The binder, a nanobody, covered a largely helical surface of eukaryotic translation initiation factor 4E (eIF4E). A tryptophan, several leucines and an isoleucine formed a hydrophobic patch there, bordered by charged side chains and neighboring strands. All structures and binding outcomes described here came from computation, and none from experiment.

Target sequence: MPGCDYSLFKDGIEPMWEDEKNKRGGRWLITLNKQQRRSDLDRFWLETLLCLIGESFDDYSDDVCGAVVNVRAKGDKIAIWTTECENREAVTHIGRVYKERLGLPPKMVIGYQSHADTATKSGSTTKNRFVV

Starting nanobody sequence: QLQLVETGGGLVKPGGSLRLSCVVSGFTPGLYADAWVRQAPGKELEWVSSIISKYGRIRYEDSVKGRFTISTDNAKNTLYLQMSSLKPEDTAVYYCARFELPSSLYLTIHWGQGTQVTVSS

Predicted structure:
Amino acid sequence: MPGCDYSLFKDGIEPMWEDEKNKRGGRWLITLNKQQRRSDLDRFWLETLLCLIGESFDDYSDDVCGAVVNVRAKGDKIAIWTTECENREAVTHIGRVYKERLGLPPKMVIGYQSHADTATKSGSTTKNRFVV
Amino acid sequence: QLQLVETGGGLVKPGGSLRLSCVVSGFTPGLYADAWVRQAPGKELEWVSSIISKYGRIRYEDSVKGRFTISTDNAKNTLYLQMSSLKPEDTAVYYCARFELPSSLYLTIHWGQGTQVTVSS
Repeated sequence: MPGCDYSLFKDGIEPMWEDEKNKRGGRWLITLNKQQRRSDLDRFWLETLLCLIGESFDDYSDDVCGAVVNVRAKGDKIAIWTTECENREAVTHIGRVYKERLGLPPKMVIGYQSHADTATKSGSTTKNRFVV
Repeated sequence: QLQLVETGGGLVKPGGSLRLSCVVSGFTPGLYADAWVRQAPGKELEWVSSIISKYGRIRYEDSVKGRFTISTDNAKNTLYLQMSSLKPEDTAVYYCARFELPSSLYLTIHWGQGTQVTVSS
């Protein structure tokens, strides 16, 4: 249903970037076009939730803060949030595992955006700190 | 409502095998995943295995990979965990769970009562 947001965050972390566990972090962002709502949205979201609950990122699972889904008329977004955007090894490991868990084609590129960069953008798209 | 009932636990010697069953009664209209989760004495819950039957997507924790097999029988609405090469470390209460997205993006988790598995000489 368009206009809806859902989130699942670890206990003690609020679903906002200003939280102490999020403010230096960022997110692996998955954008879906309108057609993908029928085919991919629920599947990707369930896989995302299983990654969080199942702690699927090995030694780097502690870097994961939560996940958010935004359902919008223009297109849907799903993201896994991590606590420290400068932890290159943790962030890139999480991204590679997440991409594989979603079953995305190896040729497809997904990007990681820091929350601080997203918050400061005015009239332009947020740059990716990492891609996988 | 939705009820999950585990059976098949018991006492087994190291190297032995057990098959756990989880019968799900009730209807799940949306997308769901089924999982086995265990709790050893004095320890926190540990994820064991999961399956999204609709897509055939299966996962195992590293410690059980190659020894445990998760499966489903949709005609019987039953989830299974075949456990082989059992070790004392596998001693735990085993729970089945269903993670469902009924008609929204809200996650609902349904738990079974648990079944005891004891691996000991």

Residues were numbered sequentially along each chain, without an antibody numbering scheme, and belong to the nanobody unless labeled as the target's. Each mutant was made from, and compared with, the best design so far.

The first mutant combined Arg57Ser and Leu107Glu. Arg57, in CDR2, had formed a salt bridge with target Glu47 and a hydrogen bond to the backbone of target Arg101, while Leu107, in CDR3, had rested on target Leu49. The mutant was predicted to bind far worse. It could not be placed reliably on the target. A carboxylate facing a leucine was a plausible cause, although the two replacements were not separated.

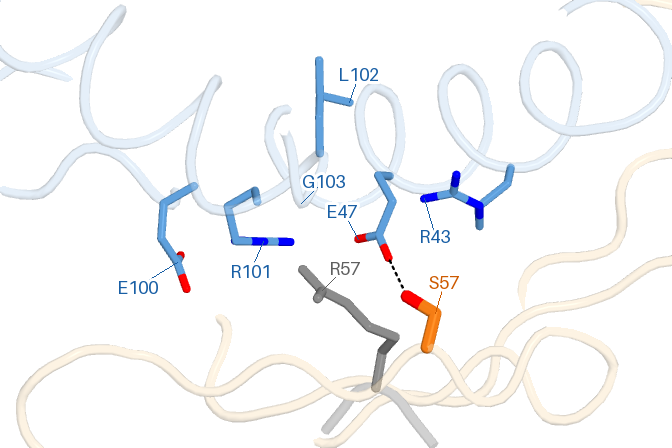
Arg57Ser near target Glu47 and Arg101, with the old side chain gray, the new one orange and target residues blue. Only one of the repeated predictions is pictured each time, with dashes for its possible hydrogen bonds; the text counts only contacts that most of the models share.

Leu31Val was next paired with Leu105Glu. Leu31, in CDR1, had contacted target Asp42 and Leu46. Leu105, in CDR3, had lain against target Tyr6 and Trp45, with a backbone hydrogen bond to the latter. In silico, this looked like a large downgrade. No dependable binding geometry emerged, perhaps because a charge was costly to bury beside the two aromatic rings.

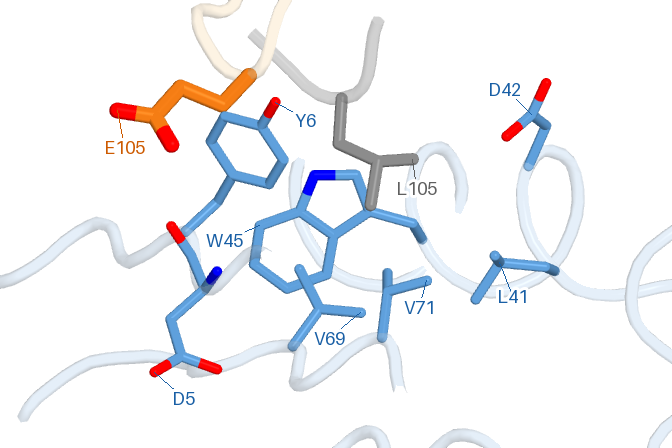
Leu105Glu, overlaid on the earlier design's pose, near target Tyr6 and Trp45.

Leu31Gly and Tyr32Glu altered adjacent CDR1 residues, the leucine lying on target Asp42 and Leu46 and the tyrosine only grazing that same Leu46. The prediction was a far worse binder. Its placement was again uncertain. Removing a hydrophobic side chain and adding an acid near an acidic target residue could both have contributed.

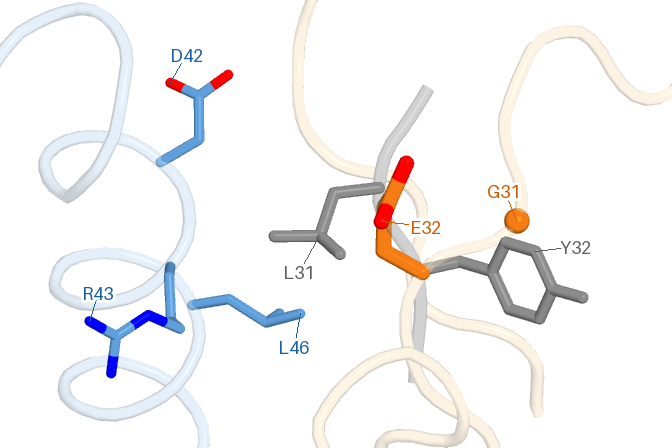
Leu31Gly and Tyr32Glu, overlaid on the earlier design's pose, near target Asp42, Arg43 and Leu46.

Arg57Ser was then combined with Tyr106Glu, replacing the arginine that bridged to target Glu47 and a CDR3 tyrosine that touched target Tyr6. The computed effect was favorable, and both replacements were carried forward. Ser57 hydrogen-bonded to target Glu47, while Glu106 and now Ser104 contacted target Tyr6, and Leu105 reached target Asp42. The gain may have reflected closer seating of CDR3. The salt bridge appeared dispensable, which pointed to Leu107Glu as the first mutant's likelier liability.

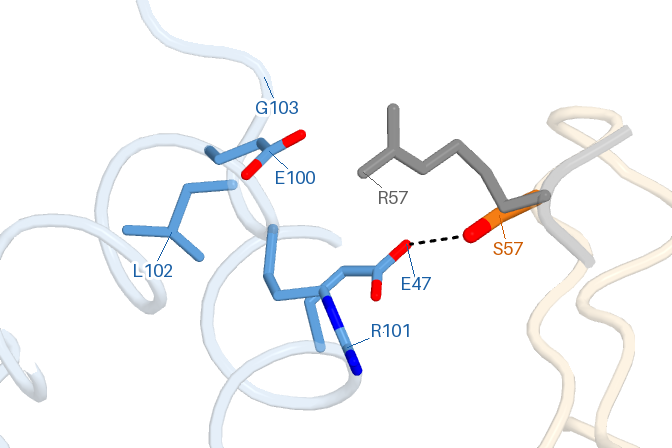
Arg57Ser near target Glu47, Glu100 and Arg101.

Tyr32Asn and Tyr55Arg replaced one tyrosine that skimmed target Leu46 and another, in CDR2, that lay against target Arg43. This mutant was expected to bind worse. Arg55 kept that contact and added a salt bridge to target Asp42, while Asn32 remained marginal. However, Ala33 and Ile52 lost target Leu50, and framework Glu44 approached target Glu55 and Asp62. Lost packing and charge repulsion may have outweighed the new ion pair.

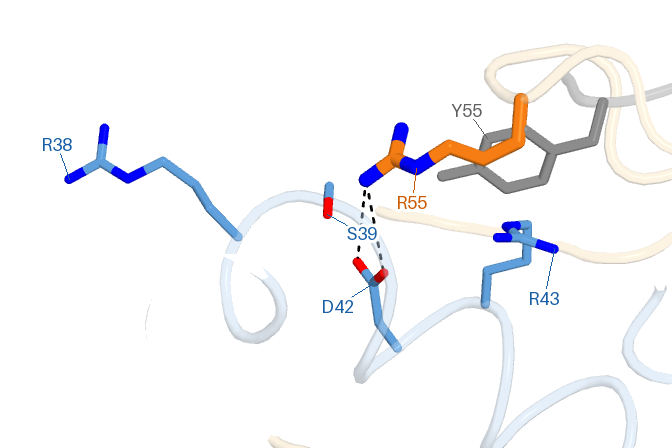
Tyr55Arg near target Asp42 and Arg43.

Leu101Phe and Leu105Tyr enlarged two CDR3 leucines. Leu101 had contacted target Trp45 and Leu46, and Leu105 had sat among target Tyr6, Arg38, Leu41, Asp42, Trp45 and Val69. Modeling indicated a downgrade. Phe101 additionally reached target Asp42, to which Tyr105 formed a hydrogen bond, and the tyrosine exchanged target Arg38 and Val69 for Val71. The rings possibly fitted less well than the branched leucines, despite their new contacts.

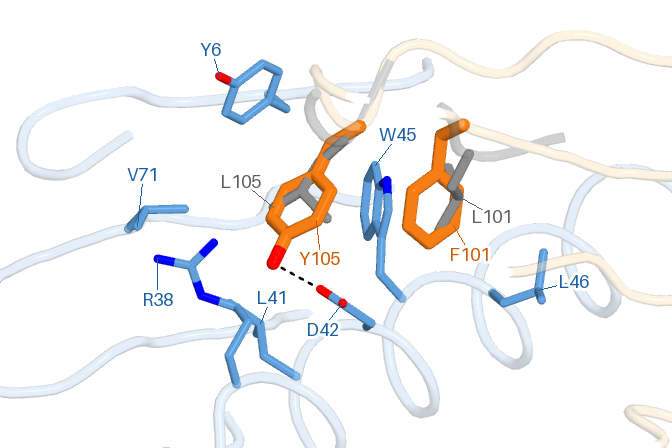
Leu105Tyr and Leu101Phe near target Tyr6, Asp42, Trp45 and Leu46.

Leu31Gly and Leu105Phe changed the leucine on target Asp42 and Leu46 and the one in the pocket around target Trp45. The result was a far worse predicted binder. Gly31 made no stable contact, and Phe105 retained only target Tyr6 and Leu41, without the backbone hydrogen bond. Ser104 also left target Tyr6. Two neighboring anchors seemed to have loosened together.

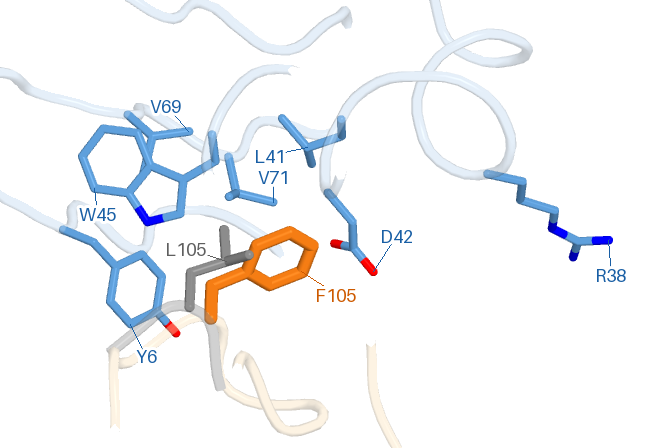
Leu105Phe near target Tyr6, Leu41 and Trp45.

Arg59Tyr was paired with Phe99Leu. Arg59, in CDR2, had lain against target Arg101 and hydrogen-bonded to its backbone, bringing two positive charges together. Phe99, in CDR3, had covered target Leu50 and Ile53. The modeled effect on binding was favorable, and both replacements were kept. Tyr59 packed against target Ser56 and Arg101, Leu99 only brushed target Leu46, Leu50 and Ile53, and framework Trp47 gained contact with that isoleucine. Relief of repulsion was a likely explanation, although neither replacement was tested alone.

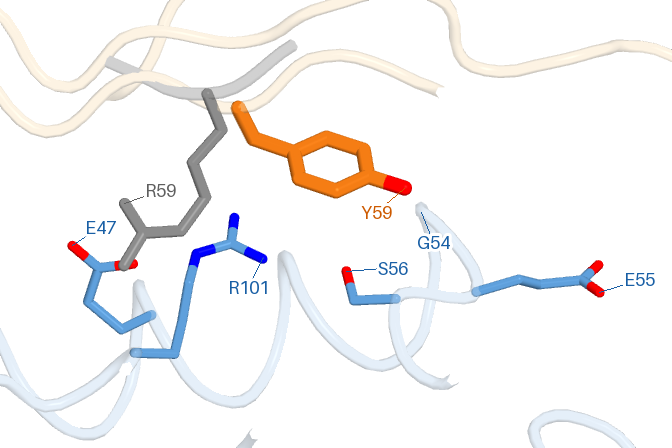
Arg59Tyr near target Ser56 and Arg101.

Leu31Val and Tyr55Arg replaced the leucine on target Asp42 and Leu46 and the tyrosine on target Arg43. The mutant was predicted to bind worse. Val31 preserved both contacts, and Arg55 stayed against target Arg43, now with like charges close together. That repulsion, or the shorter reach of valine, could have accounted for the decline.

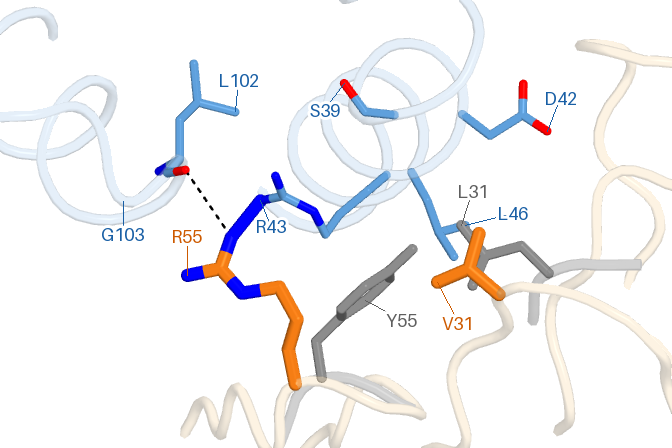
Leu31Val and Tyr55Arg near target Asp42, Arg43 and Leu46.

Leu31Phe and Leu107Tyr introduced rings where one leucine had met target Asp42 and Leu46 and the other target Leu49. In silico, the pair amounted to a large downgrade. Phe31 lost target Leu46, and Ser104 lost target Tyr6, whereas Tyr107 kept its partner and added target Leu8. Tyr59 also gained a hydrogen bond to target Glu47. These additions apparently did not compensate for poorer packing on the central helix.

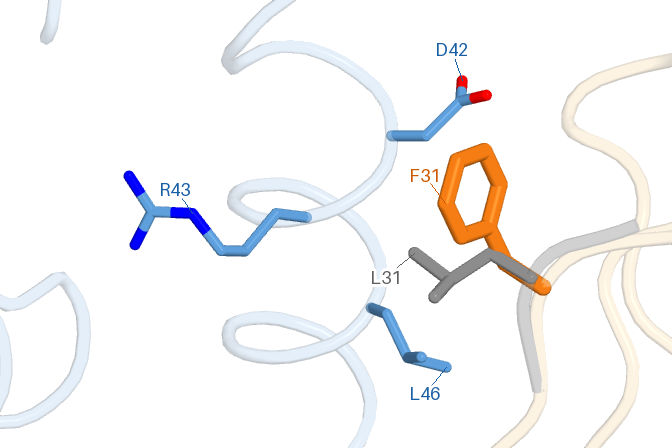
Leu31Phe near target Asp42, Arg43 and Leu46.

Leu31Tyr and Ile52Tyr changed two residues that shared target Leu46, with Ile52, in CDR2, also touching target Glu47 and Leu50. The calculation gave a far worse binder. Tyr31 retained only target Asp42, as phenylalanine had, and Tyr52 traded target Glu47 for Arg43. The space over the helix was perhaps better suited to compact aliphatic side chains.

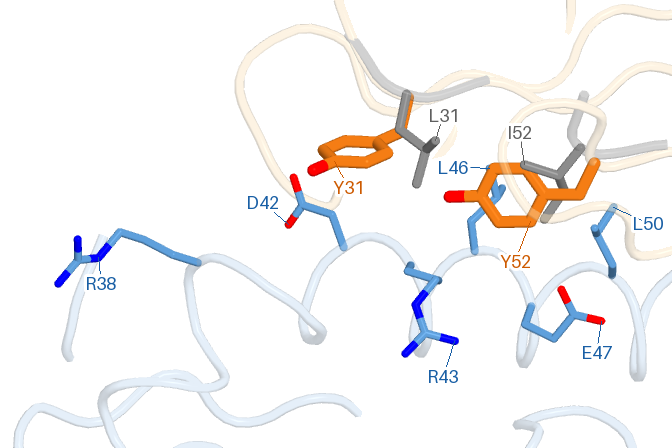
Ile52Tyr and Leu31Tyr near target Asp42, Arg43, Leu46 and Leu50.

Tyr55Met and Ser57Leu replaced the ring on target Arg43 and the hydroxyl bonded to target Glu47. The predicted effect was strongly unfavorable. Met55 still met the arginine, but Leu57 hardly reached the glutamate. Ile52 also lost target Glu47, and Leu101 lost target Leu46. Depriving the carboxylate of a polar partner probably contributed, as may the loss of the aromatic ring.

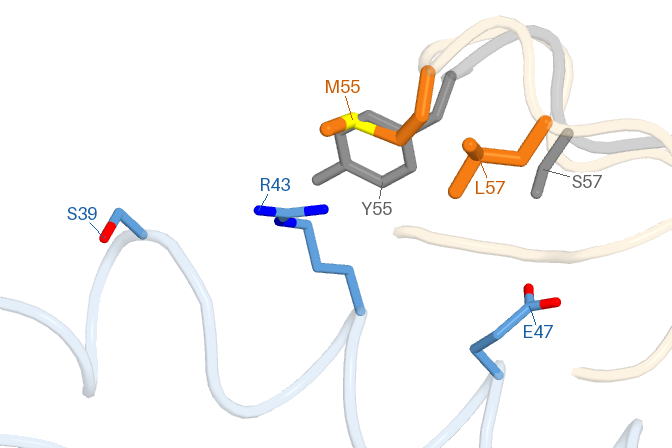
Tyr55Met and Ser57Leu near target Ser39, Arg43 and Glu47.

Ser50Ala was combined with Leu105Phe. Ser50, in CDR2, had lightly touched target Leu50 and Arg101, and Leu105 had contacted target Tyr6, Leu41, Asp42 and Trp45. This mutant was expected to bind far worse. Ala50 settled on target Leu50, and Phe105 kept the backbone hydrogen bond but exchanged target Asp42 for Val71. Trp47 lost target Gly54 and Ser104 lost target Tyr6, suggesting that the nanobody had shifted, possibly to accommodate the ring.

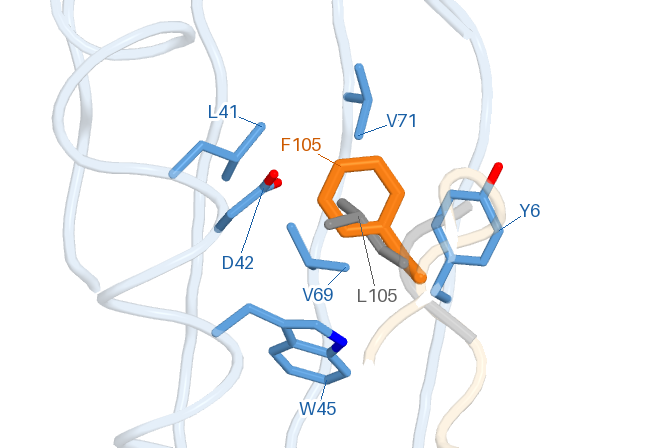
Leu105Phe near target Tyr6, Trp45 and Val71.

Tyr32Leu and Leu99Asp altered two residues with only glancing contacts, both to target Leu46 and, for Leu99, also to target Leu50 and Ile53. Computation indicated a large downgrade. No reliable complex was obtained, so contacts could not explain the result. Aspartate would have faced a hydrophobic surface, where burying a charge can be costly even without tight packing.

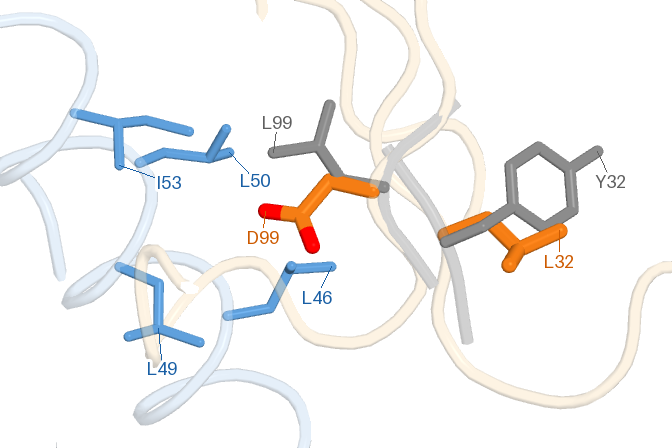
Leu99Asp and Tyr32Leu, overlaid on the earlier design's pose, near target Leu46, Leu49, Leu50 and Ile53.

Leu99Asn and Leu105Tyr replaced the leucine lying loosely over target Leu50 and the one beside target Trp45. The prediction was a far worse binder. Asn99 no longer reached target Leu50, and although Tyr105 again hydrogen-bonded to target Asp42, Trp47 lost target Ile53 and Ser104 lost target Tyr6. An amide over the hydrophobic patch may have compounded an awkward fit of the ring.

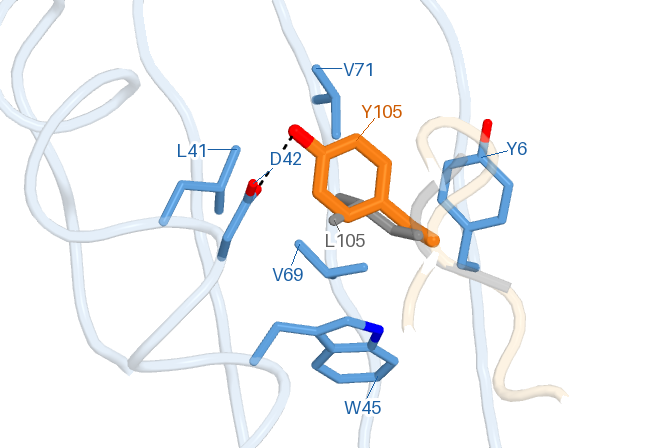
Leu105Tyr near target Tyr6, Asp42 and Trp45.

Ile52Gln and Leu105Gln placed amides at the positions contacting target Leu46, Glu47 and Leu50 and the pocket around target Trp45. The computed effect was unfavorable. Gln52 hydrogen-bonded to target Glu47 in place of Ser57 and lost target Leu50. Gln105 kept the backbone hydrogen bond and touched target Val69, but lost target Leu41 and Asp42. Hydrophobic packing thus seemed to have been given up with little polar gain.

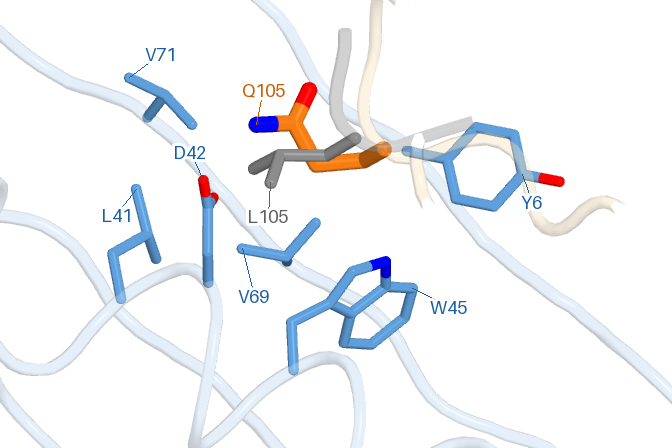
Leu105Gln near target Tyr6, Trp45 and Val69.

Ser104Asp and Thr108Ile changed a CDR3 serine resting on target Tyr6 and a threonine with no persistent target contact. In silico, this looked like a downgrade. Asp104 scarcely touched the tyrosine, Ile108 remained out of contact, and Leu105 lost target Tyr6 and Asp42. Either replacement could have altered how the loop presented that leucine.

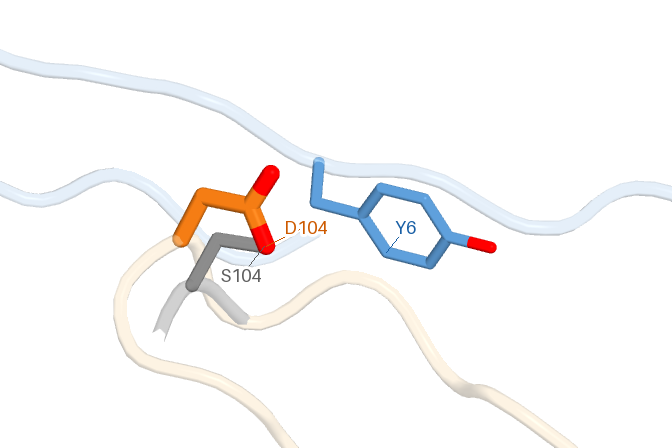
Ser104Asp near target Tyr6.

The best design overall carried Arg57Ser, Arg59Tyr, Phe99Leu and Tyr106Glu. It was predicted to bind far better than the starting nanobody, and its interface was modeled with moderate confidence.

Final nanobody sequence: QLQLVETGGGLVKPGGSLRLSCVVSGFTPGLYADAWVRQAPGKELEWVSSIISKYGSIYYEDSVKGRFTISTDNAKNTLYLQMSSLKPEDTAVYYCARLELPSSLELTIHWGQGTQVTVSS

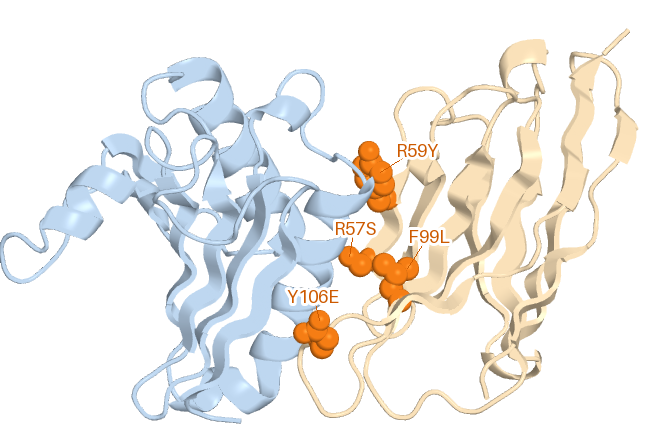
The final complex, with the target pale blue, the nanobody pale orange and side chains that differ from the start as orange spheres.

Taken together, the predictions favored compact aliphatic side chains over the target's hydrophobic helix. Leu31, Ala33, Ile52 and Leu101 surrounded target Leu46, and Leu107 covered target Leu49. Leu105 filled the pocket formed by target Tyr6, Leu41, Asp42 and Trp45, with its backbone bonded to the tryptophan and Ser104 alongside. Framework Trp47 covered target Ile53 and Gly54. At the charged rim, the predictions favored neutral partners: Ser57 for target Glu47, and Tyr55 and Tyr59 for target Arg43 and Arg101, respectively.

Because replacements came in pairs, preferences at single positions remained inferences. With that caveat, the predictions argued against aromatic rings at nanobody positions 31 and 105, glycine at 31, polar or acidic residues at 99 and 105, an acid at 107, and arginine facing a target arginine. New hydrogen bonds or salt bridges did not appear to repay the loss of well-fitted hydrophobic packing.